Mutations in a minibinder directed at a barstar domain protein

The target was a barstar (barnase inhibitor) domain-containing protein from Ectothiorhodospira.

Target sequence: MLPEAIVEAVLHGTKPIIEAPLEGELEALMETLQARGLRVVRVDRAPVFDKDTLLHALYQSCGLPAWFGFNWDALADTLGDDEIHEAKSVVLVFGHFSLLRQRSPDTCDTFLDILADATDLPHGWVRQALLLN

Starting minibinder sequence: NEEEENYTPEEIRENERELRRLLARAERLYAEKKAEGADPHEVRRIKFLIKVAKFLLEEKNFSRRAVDDIEERLNQ

Predicted structure:
Amino acid sequence: MLPEAIVEAVLHGTKPIIEAPLEGELEALMETLQARGLRVVRVDRAPVFDKDTLLHALYQSCGLPAWFGFNWDALADTLGDDEIHEAKSVVLVFGHFSLLRQRSPDTCDTFLDILADATDLPHGWVRQALLLN
Amino acid sequence: NEEEENYTPEEIRENERELRRLLARAERLYAEKKAEGADPHEVRRIKFLIKVAKFLLEEKNFSRRAVDDIEERLNQ
């Protein structure tokens, strides 16, 4: 998927979760989105390959509160909490999402279910999730 | 996509040596923090960094930035 198509999908699309191969440079894409005024959060700066690495990466990258419990229920609750981030204000970015899918497919499926539910919440702060490779 | 930087064989060995040194340091720190009953979030952070370092060593294909990132987080 060309970077230009991803930018159009983020700015004008209705699809909250975009899983695609990136045909370009991730940092350039993120800079373009940031220049458009979006809050862009790269989750997998360190490798994400299981539940522990996923939850810790989200905790660190999204600045989740100190009481975050490192479980699925805690994640679902925090993603819907506009006291943490303004509703629909955050674009989550994974640059190597296939690593999680390949190493921990059940974890990946659970995360995607939670993410899909969170993007439907009126107070959910995830605008889009870019699950790139 | 992120691409690996081009490293000489000597730079690859040095990066691995540094990562192994950081892993050993993290494992010692983990044991110390557990023994003293430190804050569970601090213990979890160190355990996370150990897990990442082991993964990177198994891949044998990681950047100097990944090594530096682990060191910065371990020093927090």
């Amino acid at each position: 998927m060309l970077p230009e198509a991803i930018v159009e999908a983020v700015l004008h699309g209705t699809k909250p979760i975009i899983e695609a191969p990136l045909e370009g440079e991730l940092e350039a894409l993120m800079e373009t989105l940031q220049a458009r005024g979006l809050r862009v959060v790269r989750v997998d700066r360190a490798p994400v390959f299981d539940k522990d690495t996923l939850l810790h990466a989200l905790y660190q990258s999204c600045g989740l509160p100190a009481w975050f419990g490192f479980n699925w229920d805690a994640l679902a609750d925090t993603l819907g909490d506009d006291e943490i981030h303004e509703a629909k204000s955050v674009v989550l970015v994974f640059g190597h999402f296939s690593l999680l899918r390949q190493r921990s497919p059940d974890t990946c499926d659970t995360f995607l279910d939670i993410l899909a539910d969170a993007t439907d919440l009126p107070h959910g702060w995830v605008r889009q999730a870019l699950l790139l490779n | 996509n992120e691409e690996e930087e081009n490293y000489t064989p000597e730079e690859i060995r040095e990066n691995e040596r540094e990562l192994r040194r950081l892993l050993a340091r993290a494992e010692r720190l983990y044991a110390e923090k557990k023994a003293e009953g430190a804050d569970p979030h601090e213990v979890r952070r160190i355990k996370f960094l150990i897990k990442v370092a082991k993964f990177l060593l198994e891949e044998k294909n990681f950047s100097r930035r990944a090594v530096d990132d682990i060191e910065e987080r371990l020093n927090q």

All structures and binding outcomes described here were computed, not measured.

1. The R44W variant was predicted to bind about as tightly as the starting design, which remained the parent sequence, the best so far and the basis for the next mutation. In binder helix 2, the tryptophan rested against target F70, as the arginine had. New contacts appeared elsewhere, including a hydrogen bond from binder H41 to the backbone of target F68 and a salt bridge from binder E58 to target R103, but brought no net benefit.

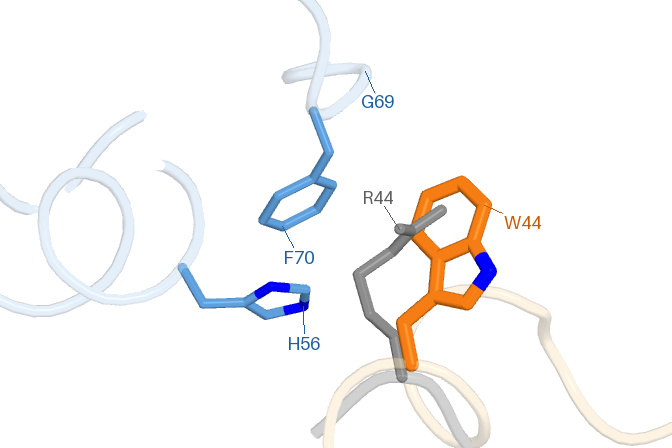
R44W near target H56, G69 and F70, with the old side chain in gray, the new one in orange and target residues in blue. The close-ups each come from a single predicted structure, whose polar contacts are dashed; the text follows the consensus of the predictions, so the two can differ.

2. As a result of V52R, much predicted affinity was lost, and the mutation was dropped. The valine, in helix 2, had lain against target loop residues A46 and P47. The variant could not be placed on the target with confidence, so it is only an inference that a long, charged side chain suited this small nonpolar patch poorly.

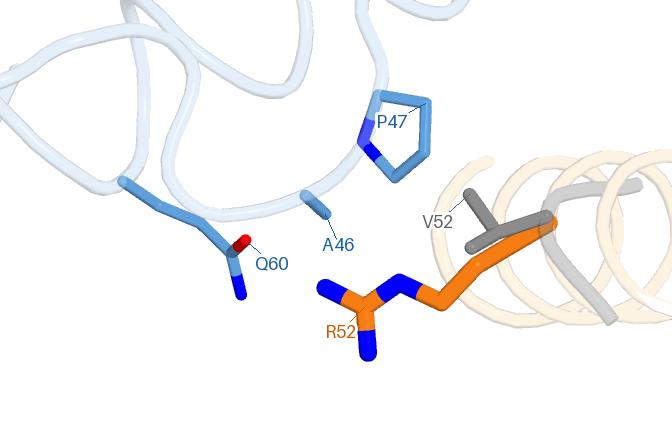
V52R with target A46, P47 and Q60.

3. For N1H, the prediction was no real difference, and the parent sequence was kept. Neither asparagine nor histidine made lasting contact with the target from the binder's N-terminal loop.

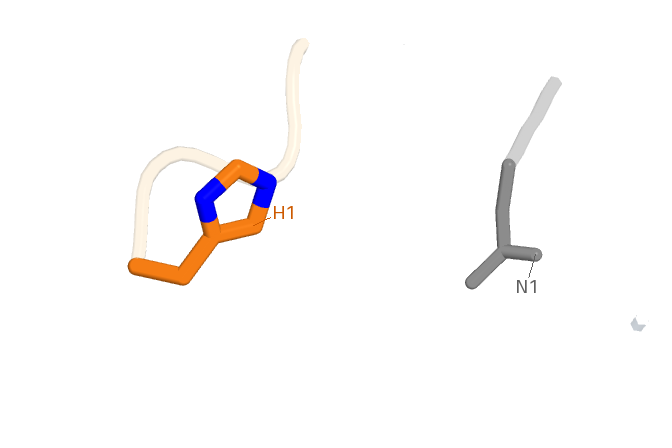
N1H, with the old binder laid onto the new pose and no target residue near enough to draw.

4. Following L56Y, the complex was predicted to be more stable, and this design became the parent sequence. Both side chains met target P47 from helix 2. Aromatic rings often stack well on proline, which may explain the gain. Elsewhere, binder K51 settled against target D52, while binder V52 lost touch with target A46.

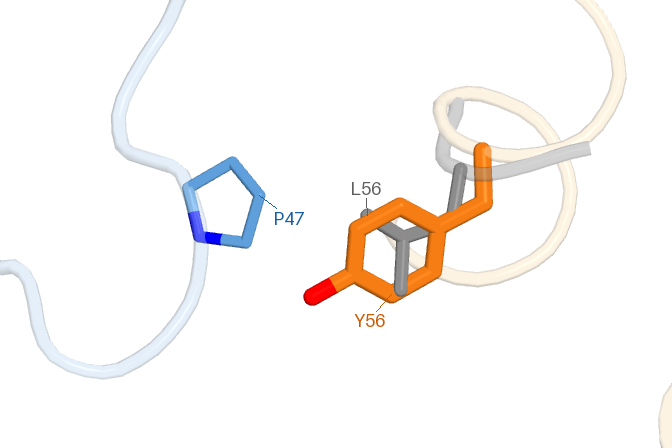
L56Y beside target P47.

5. With R44F and F55V, the modelled complex showed severely impaired binding and had no reliable geometry, and neither mutation was kept. In the parent sequence, R44 touched target F70, and F55, also in helix 2, lay among target P47, F49, L99 and R103. Valine was plausibly too short to span that site, although the effects of the two mutations could not be separated.

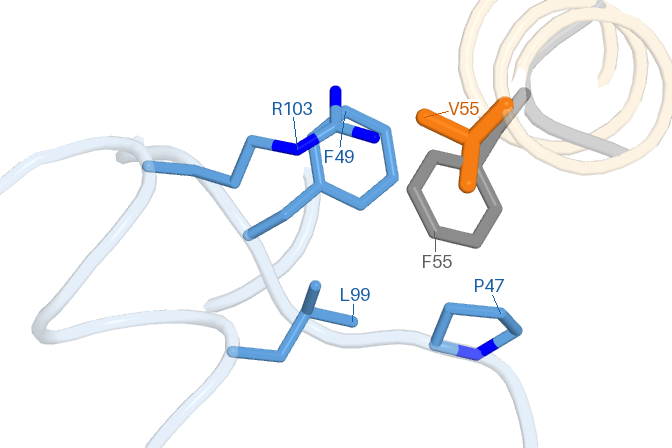
F55V with target P47, F49, L99 and R103.

6. The computed binding outlook for F48Y with V52I was positive, and both helix 2 mutations entered the parent sequence. The tyrosine kept the phenylalanine's contacts with target T53 and H56, while the isoleucine held target P47 and regained A46. An extra carbon at binder position 52 may have filled the patch better, and a hydroxyl at 48 may have suited its polar neighbors, but neither was tested alone.

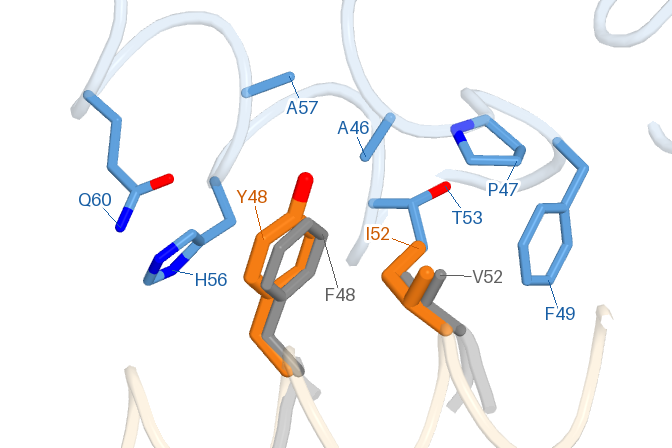
F48Y and V52I near target A46, P47, T53 and H56.

7. The F55E variant was predicted to bind less tightly than the parent sequence and was set aside. The glutamate still touched target P47 and F49 and formed a salt bridge with R103, but it did not reach L99. The ion pair apparently failed to compensate for removing an aromatic ring from a largely hydrophobic site.

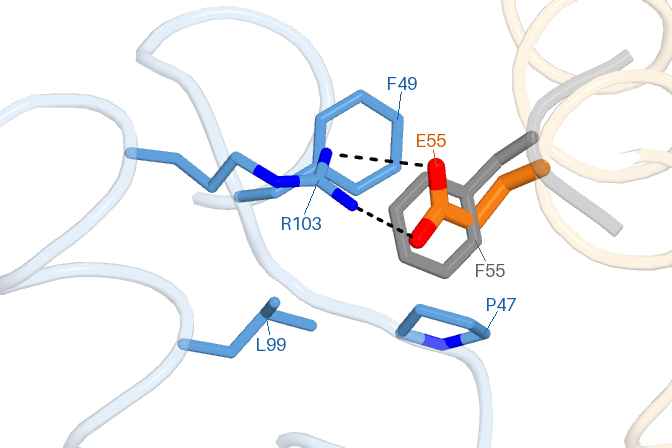
F55E among target P47, F49, L99 and R103.

8. As a result of Y48H, F55Y and E59D, predicted affinity fell sharply, and none was retained. Binder H48 stayed against target T53 and H56. Binder Y55 kept target P47, F49 and L99 but lost R103, and the shorter D59, further along helix 2, gave up the salt bridge that E59 had made to the same arginine. Disengagement from target R103 was a plausible cause, though the smaller ring at binder position 48 may also have mattered.

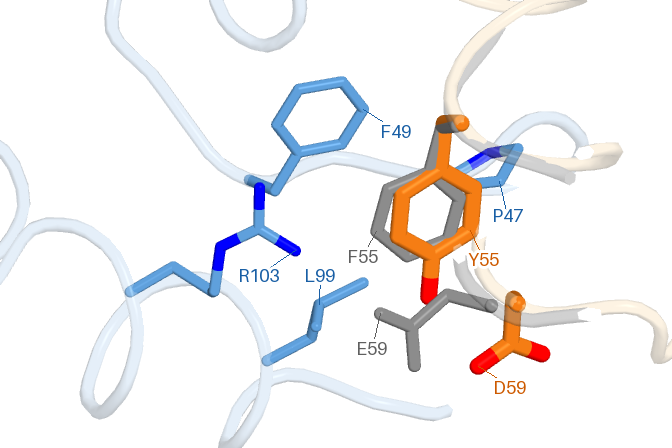
F55Y and E59D with target P47, F49, L99 and R103.

9. For F55D with E59D, the prediction was far worse binding, and the parent sequence stood. No trustworthy arrangement of the complex emerged, so the new contacts were unknown. Aspartate seemed a poor substitute for the ring that had lain against target P47, F49, L99 and R103, and shortening binder E59 may again have cost its salt bridge.

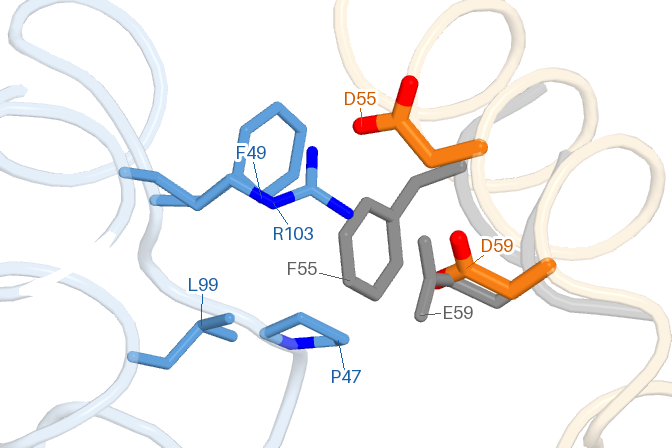
F55D and E59D, laid onto the earlier design's pose, with target P47, F49, L99 and R103.

10. Following Y48E, the modelled complex was less stable, so the tyrosine stayed. The glutamate kept target H56 but traded T53 for D52, bringing its negative charge close to target D50 and D52. Binder I52 also lost contact with target A46. Repulsion from the acidic pair, perhaps compounded by the loss of the ring, offered a likely explanation.

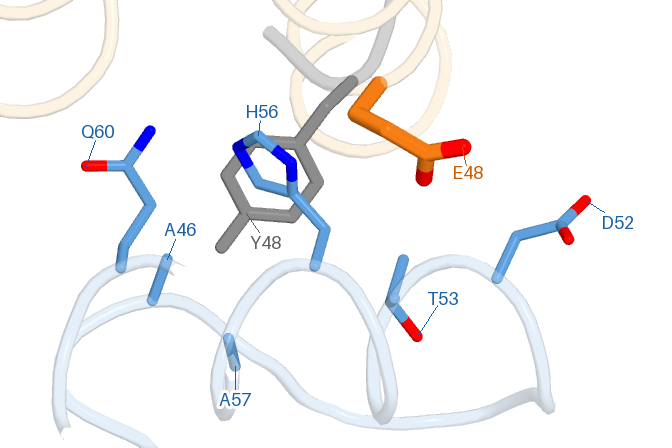
Y48E near target D52, T53 and H56.

11. With P9E, Y48L and K51A, the complex showed greatly impaired predicted binding, and the design was discarded. Binder position 9, in helix 1, had no persistent target contact in either form, and L48 lay against target D52, T53 and H56. Binder K51, in helix 2, had formed salt bridges with target D50 and D52, whereas alanine merely grazed target F49. The contact of binder I52 with target A46 and the hydrogen bond from binder R73 to target Q60 also disappeared. The lost salt bridges were the leading suspect, although K51A was not tested alone.

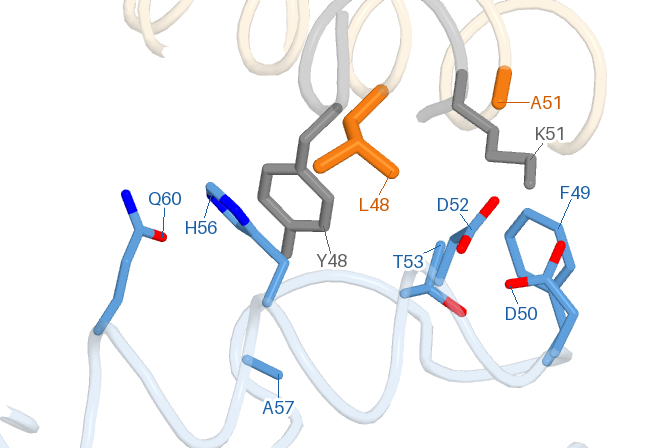
Y48L and K51A with target F49, D50, D52, T53 and H56.

12. The computed binding outlook for I52H was negative, and the isoleucine was retained. The histidine preserved contact with target A46 and P47 and added a hydrogen bond to the P47 backbone. However, binder Y48 shifted from target T53 to D52, and binder R73 lost its bond to target Q60. The polar ring seemed to have disturbed its surroundings more than the new bond could repay.

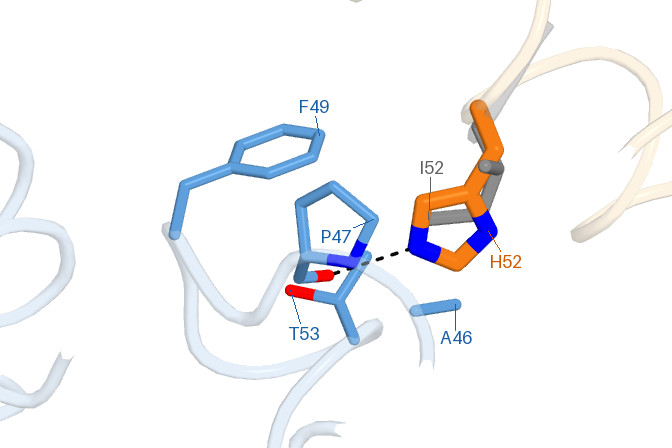
I52H with target A46, P47, F49 and T53.

13. The variant carrying I52W and R73Q was predicted to bind far less tightly than the parent sequence and was not kept. The tryptophan still met target A46 and P47, while the glutamine, in helix 3, lost the arginine's hydrogen bond to target Q60. Excess bulk at binder position 52 would fit the results with arginine and histidine there, but this design alone could not apportion the loss.

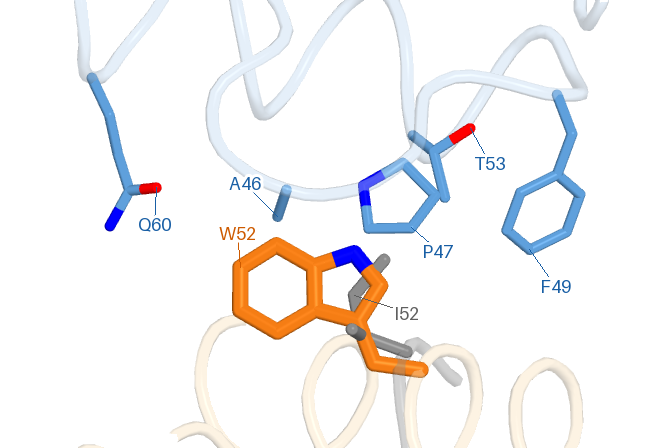
I52W near target A46, P47, F49, T53 and Q60.

14. As a result of Y48L and R73Q, predicted affinity was essentially neither gained nor lost, leaving the parent sequence in place. The leucine lay against target D52, T53 and H56, the glutamine only brushed target Q60, and binder I52 lost target A46. Unless the two mutations offset each other, both were tolerated. That strengthened the suspicion of K51A in design 11 and of I52W in design 13.

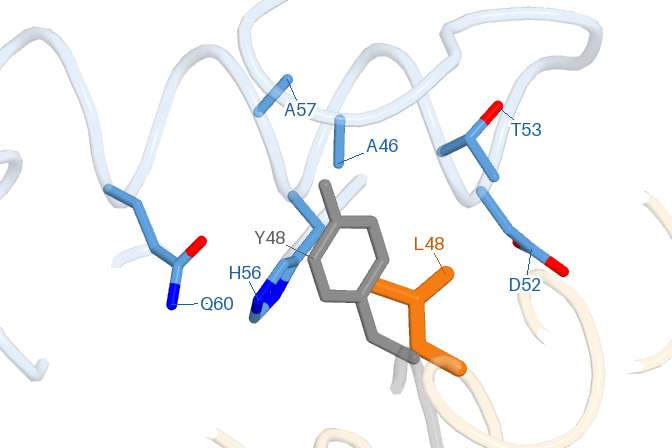
Y48L beside target D52, T53 and H56.

15. For H41L, the prediction was better binding, and the mutation joined the parent sequence. The histidine, in helix 2, had touched target F70 and hydrogen-bonded to the backbone of target A66. Leucine gave up that bond and made nonpolar contact with both residues, suggesting that hydrophobic fit counted for more at this target loop.

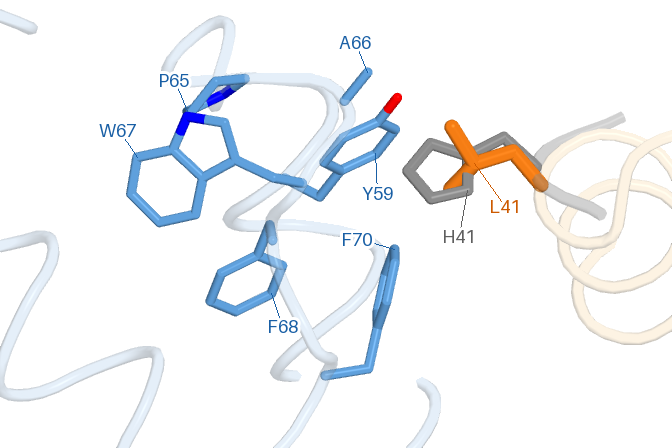
H41L near target P65, A66, W67, F68 and F70.

16. Following E32R, L41K and Y48F, the complex was predicted to be much less stable, and all three were dropped. Binder position 32, in helix 1, made no sustained target contact before or after, and F48 kept target T53 and H56. The lysine retained target A66 but lost F70. A charge at this nonpolar site was a plausible cause, though the missing tyrosine hydroxyl or the charge reversal at binder position 32 could have contributed.

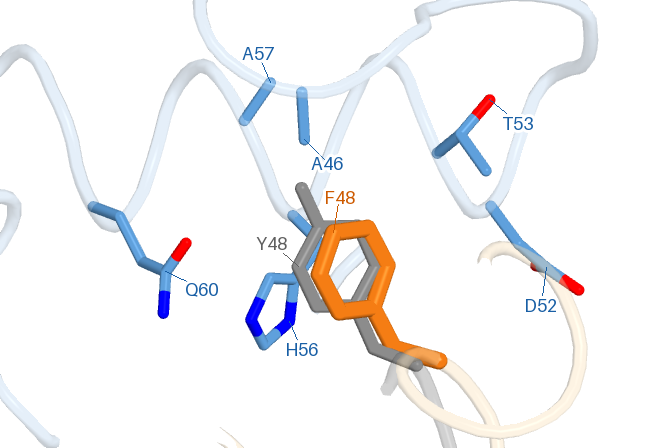
Y48F with target D52, T53 and H56.

17. With F55M, the modelled complex showed impaired binding, and the phenylalanine was kept. The methionine reached target P47, F49 and R103 but not L99. Hydrophobicity alone seemed insufficient, with the site apparently preferring the breadth and rigidity of a phenyl ring.

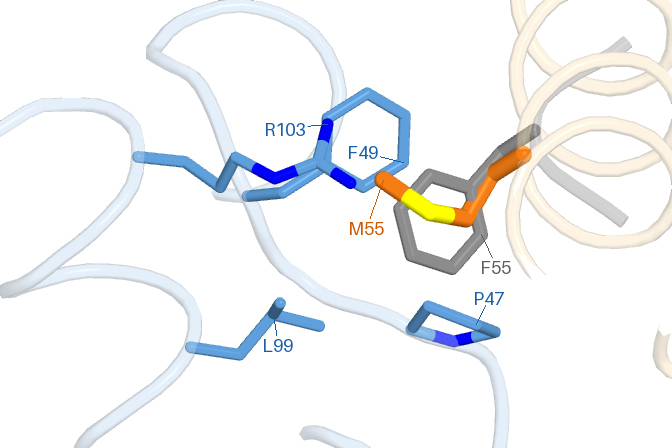
F55M among target P47, F49, L99 and R103.

18. The computed binding outlook for K47F, N61A and R73E was positive, and all three were carried forward. In helix 2, F47 just skimmed target D52, where the lysine had made no lasting contact. Binder loop position 61 remained unengaged, and E73 exchanged the arginine's hydrogen bond to target Q60 for a glancing touch. These contacts did not explain the gain, and no single mutation could be credited.

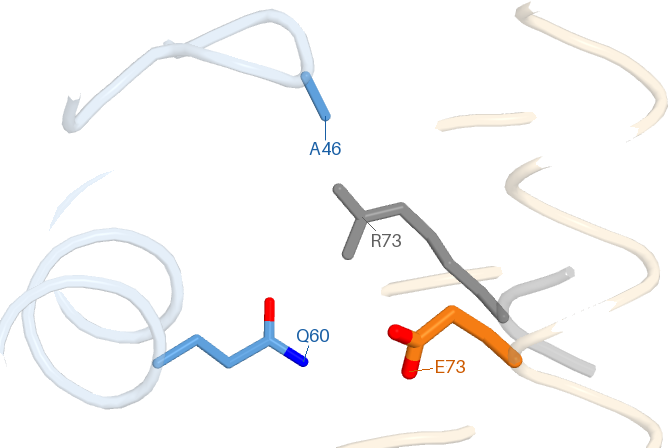
R73E with target A46 and Q60.

Design 18 was the best overall and was predicted to bind far better than the starting minibinder. It carried H41L, K47F, F48Y, V52I, L56Y, N61A and R73E.

Final sequence: NEEEENYTPEEIRENERELRRLLARAERLYAEKKAEGADPLEVRRIFYLIKIAKFYLEEKAFSRRAVDDIEEELNQ

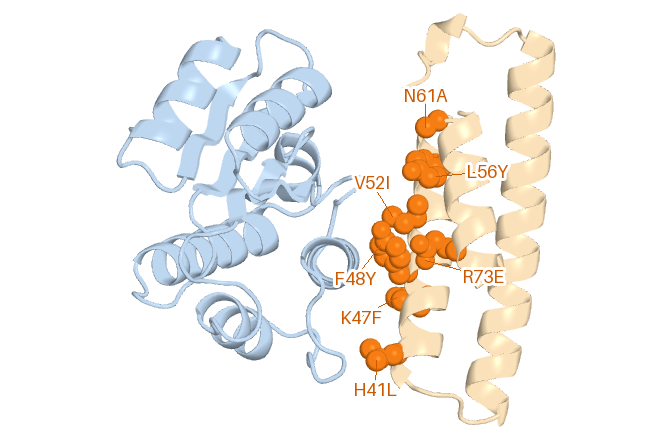
The whole final complex, with the target in pale blue, the binder in pale orange and the side chains that differ from the start as orange spheres.

The predictions favored an interface carried by binder helix 2, with nonpolar side chains sized to each patch of the target. They preferred leucine at binder position 41, against target A66 and F70, and tyrosine at 56, against target P47. Position 52, facing target A46 and P47, did best with a compact, branched side chain such as isoleucine. At 55, no replacement design matched phenylalanine, which spanned target P47, F49, L99 and R103. Position 48, over target T53 and H56, suited tyrosine and appeared to tolerate leucine.

Around this core, the favored designs paired binder K51 with target D50 and D52, and binder E59 with target R103. Binder R44, where tryptophan served about equally well, rested on target F70. Binder R45 lay against target H56, and binder R65, in helix 3, hydrogen-bonded to the backbone of target R45, but neither binder residue was varied.

The predictions disfavored an acid at binder position 48, near the target's aspartates, and acidic or flexible replacements at 55. They also argued against large or polar side chains at 52 and, on evidence from combined mutations only, against lysine at 41, removal of the K51 charge and shortening of E59. A new hydrogen bond or salt bridge was not favored where it came at the expense of a well-fitted nonpolar side chain.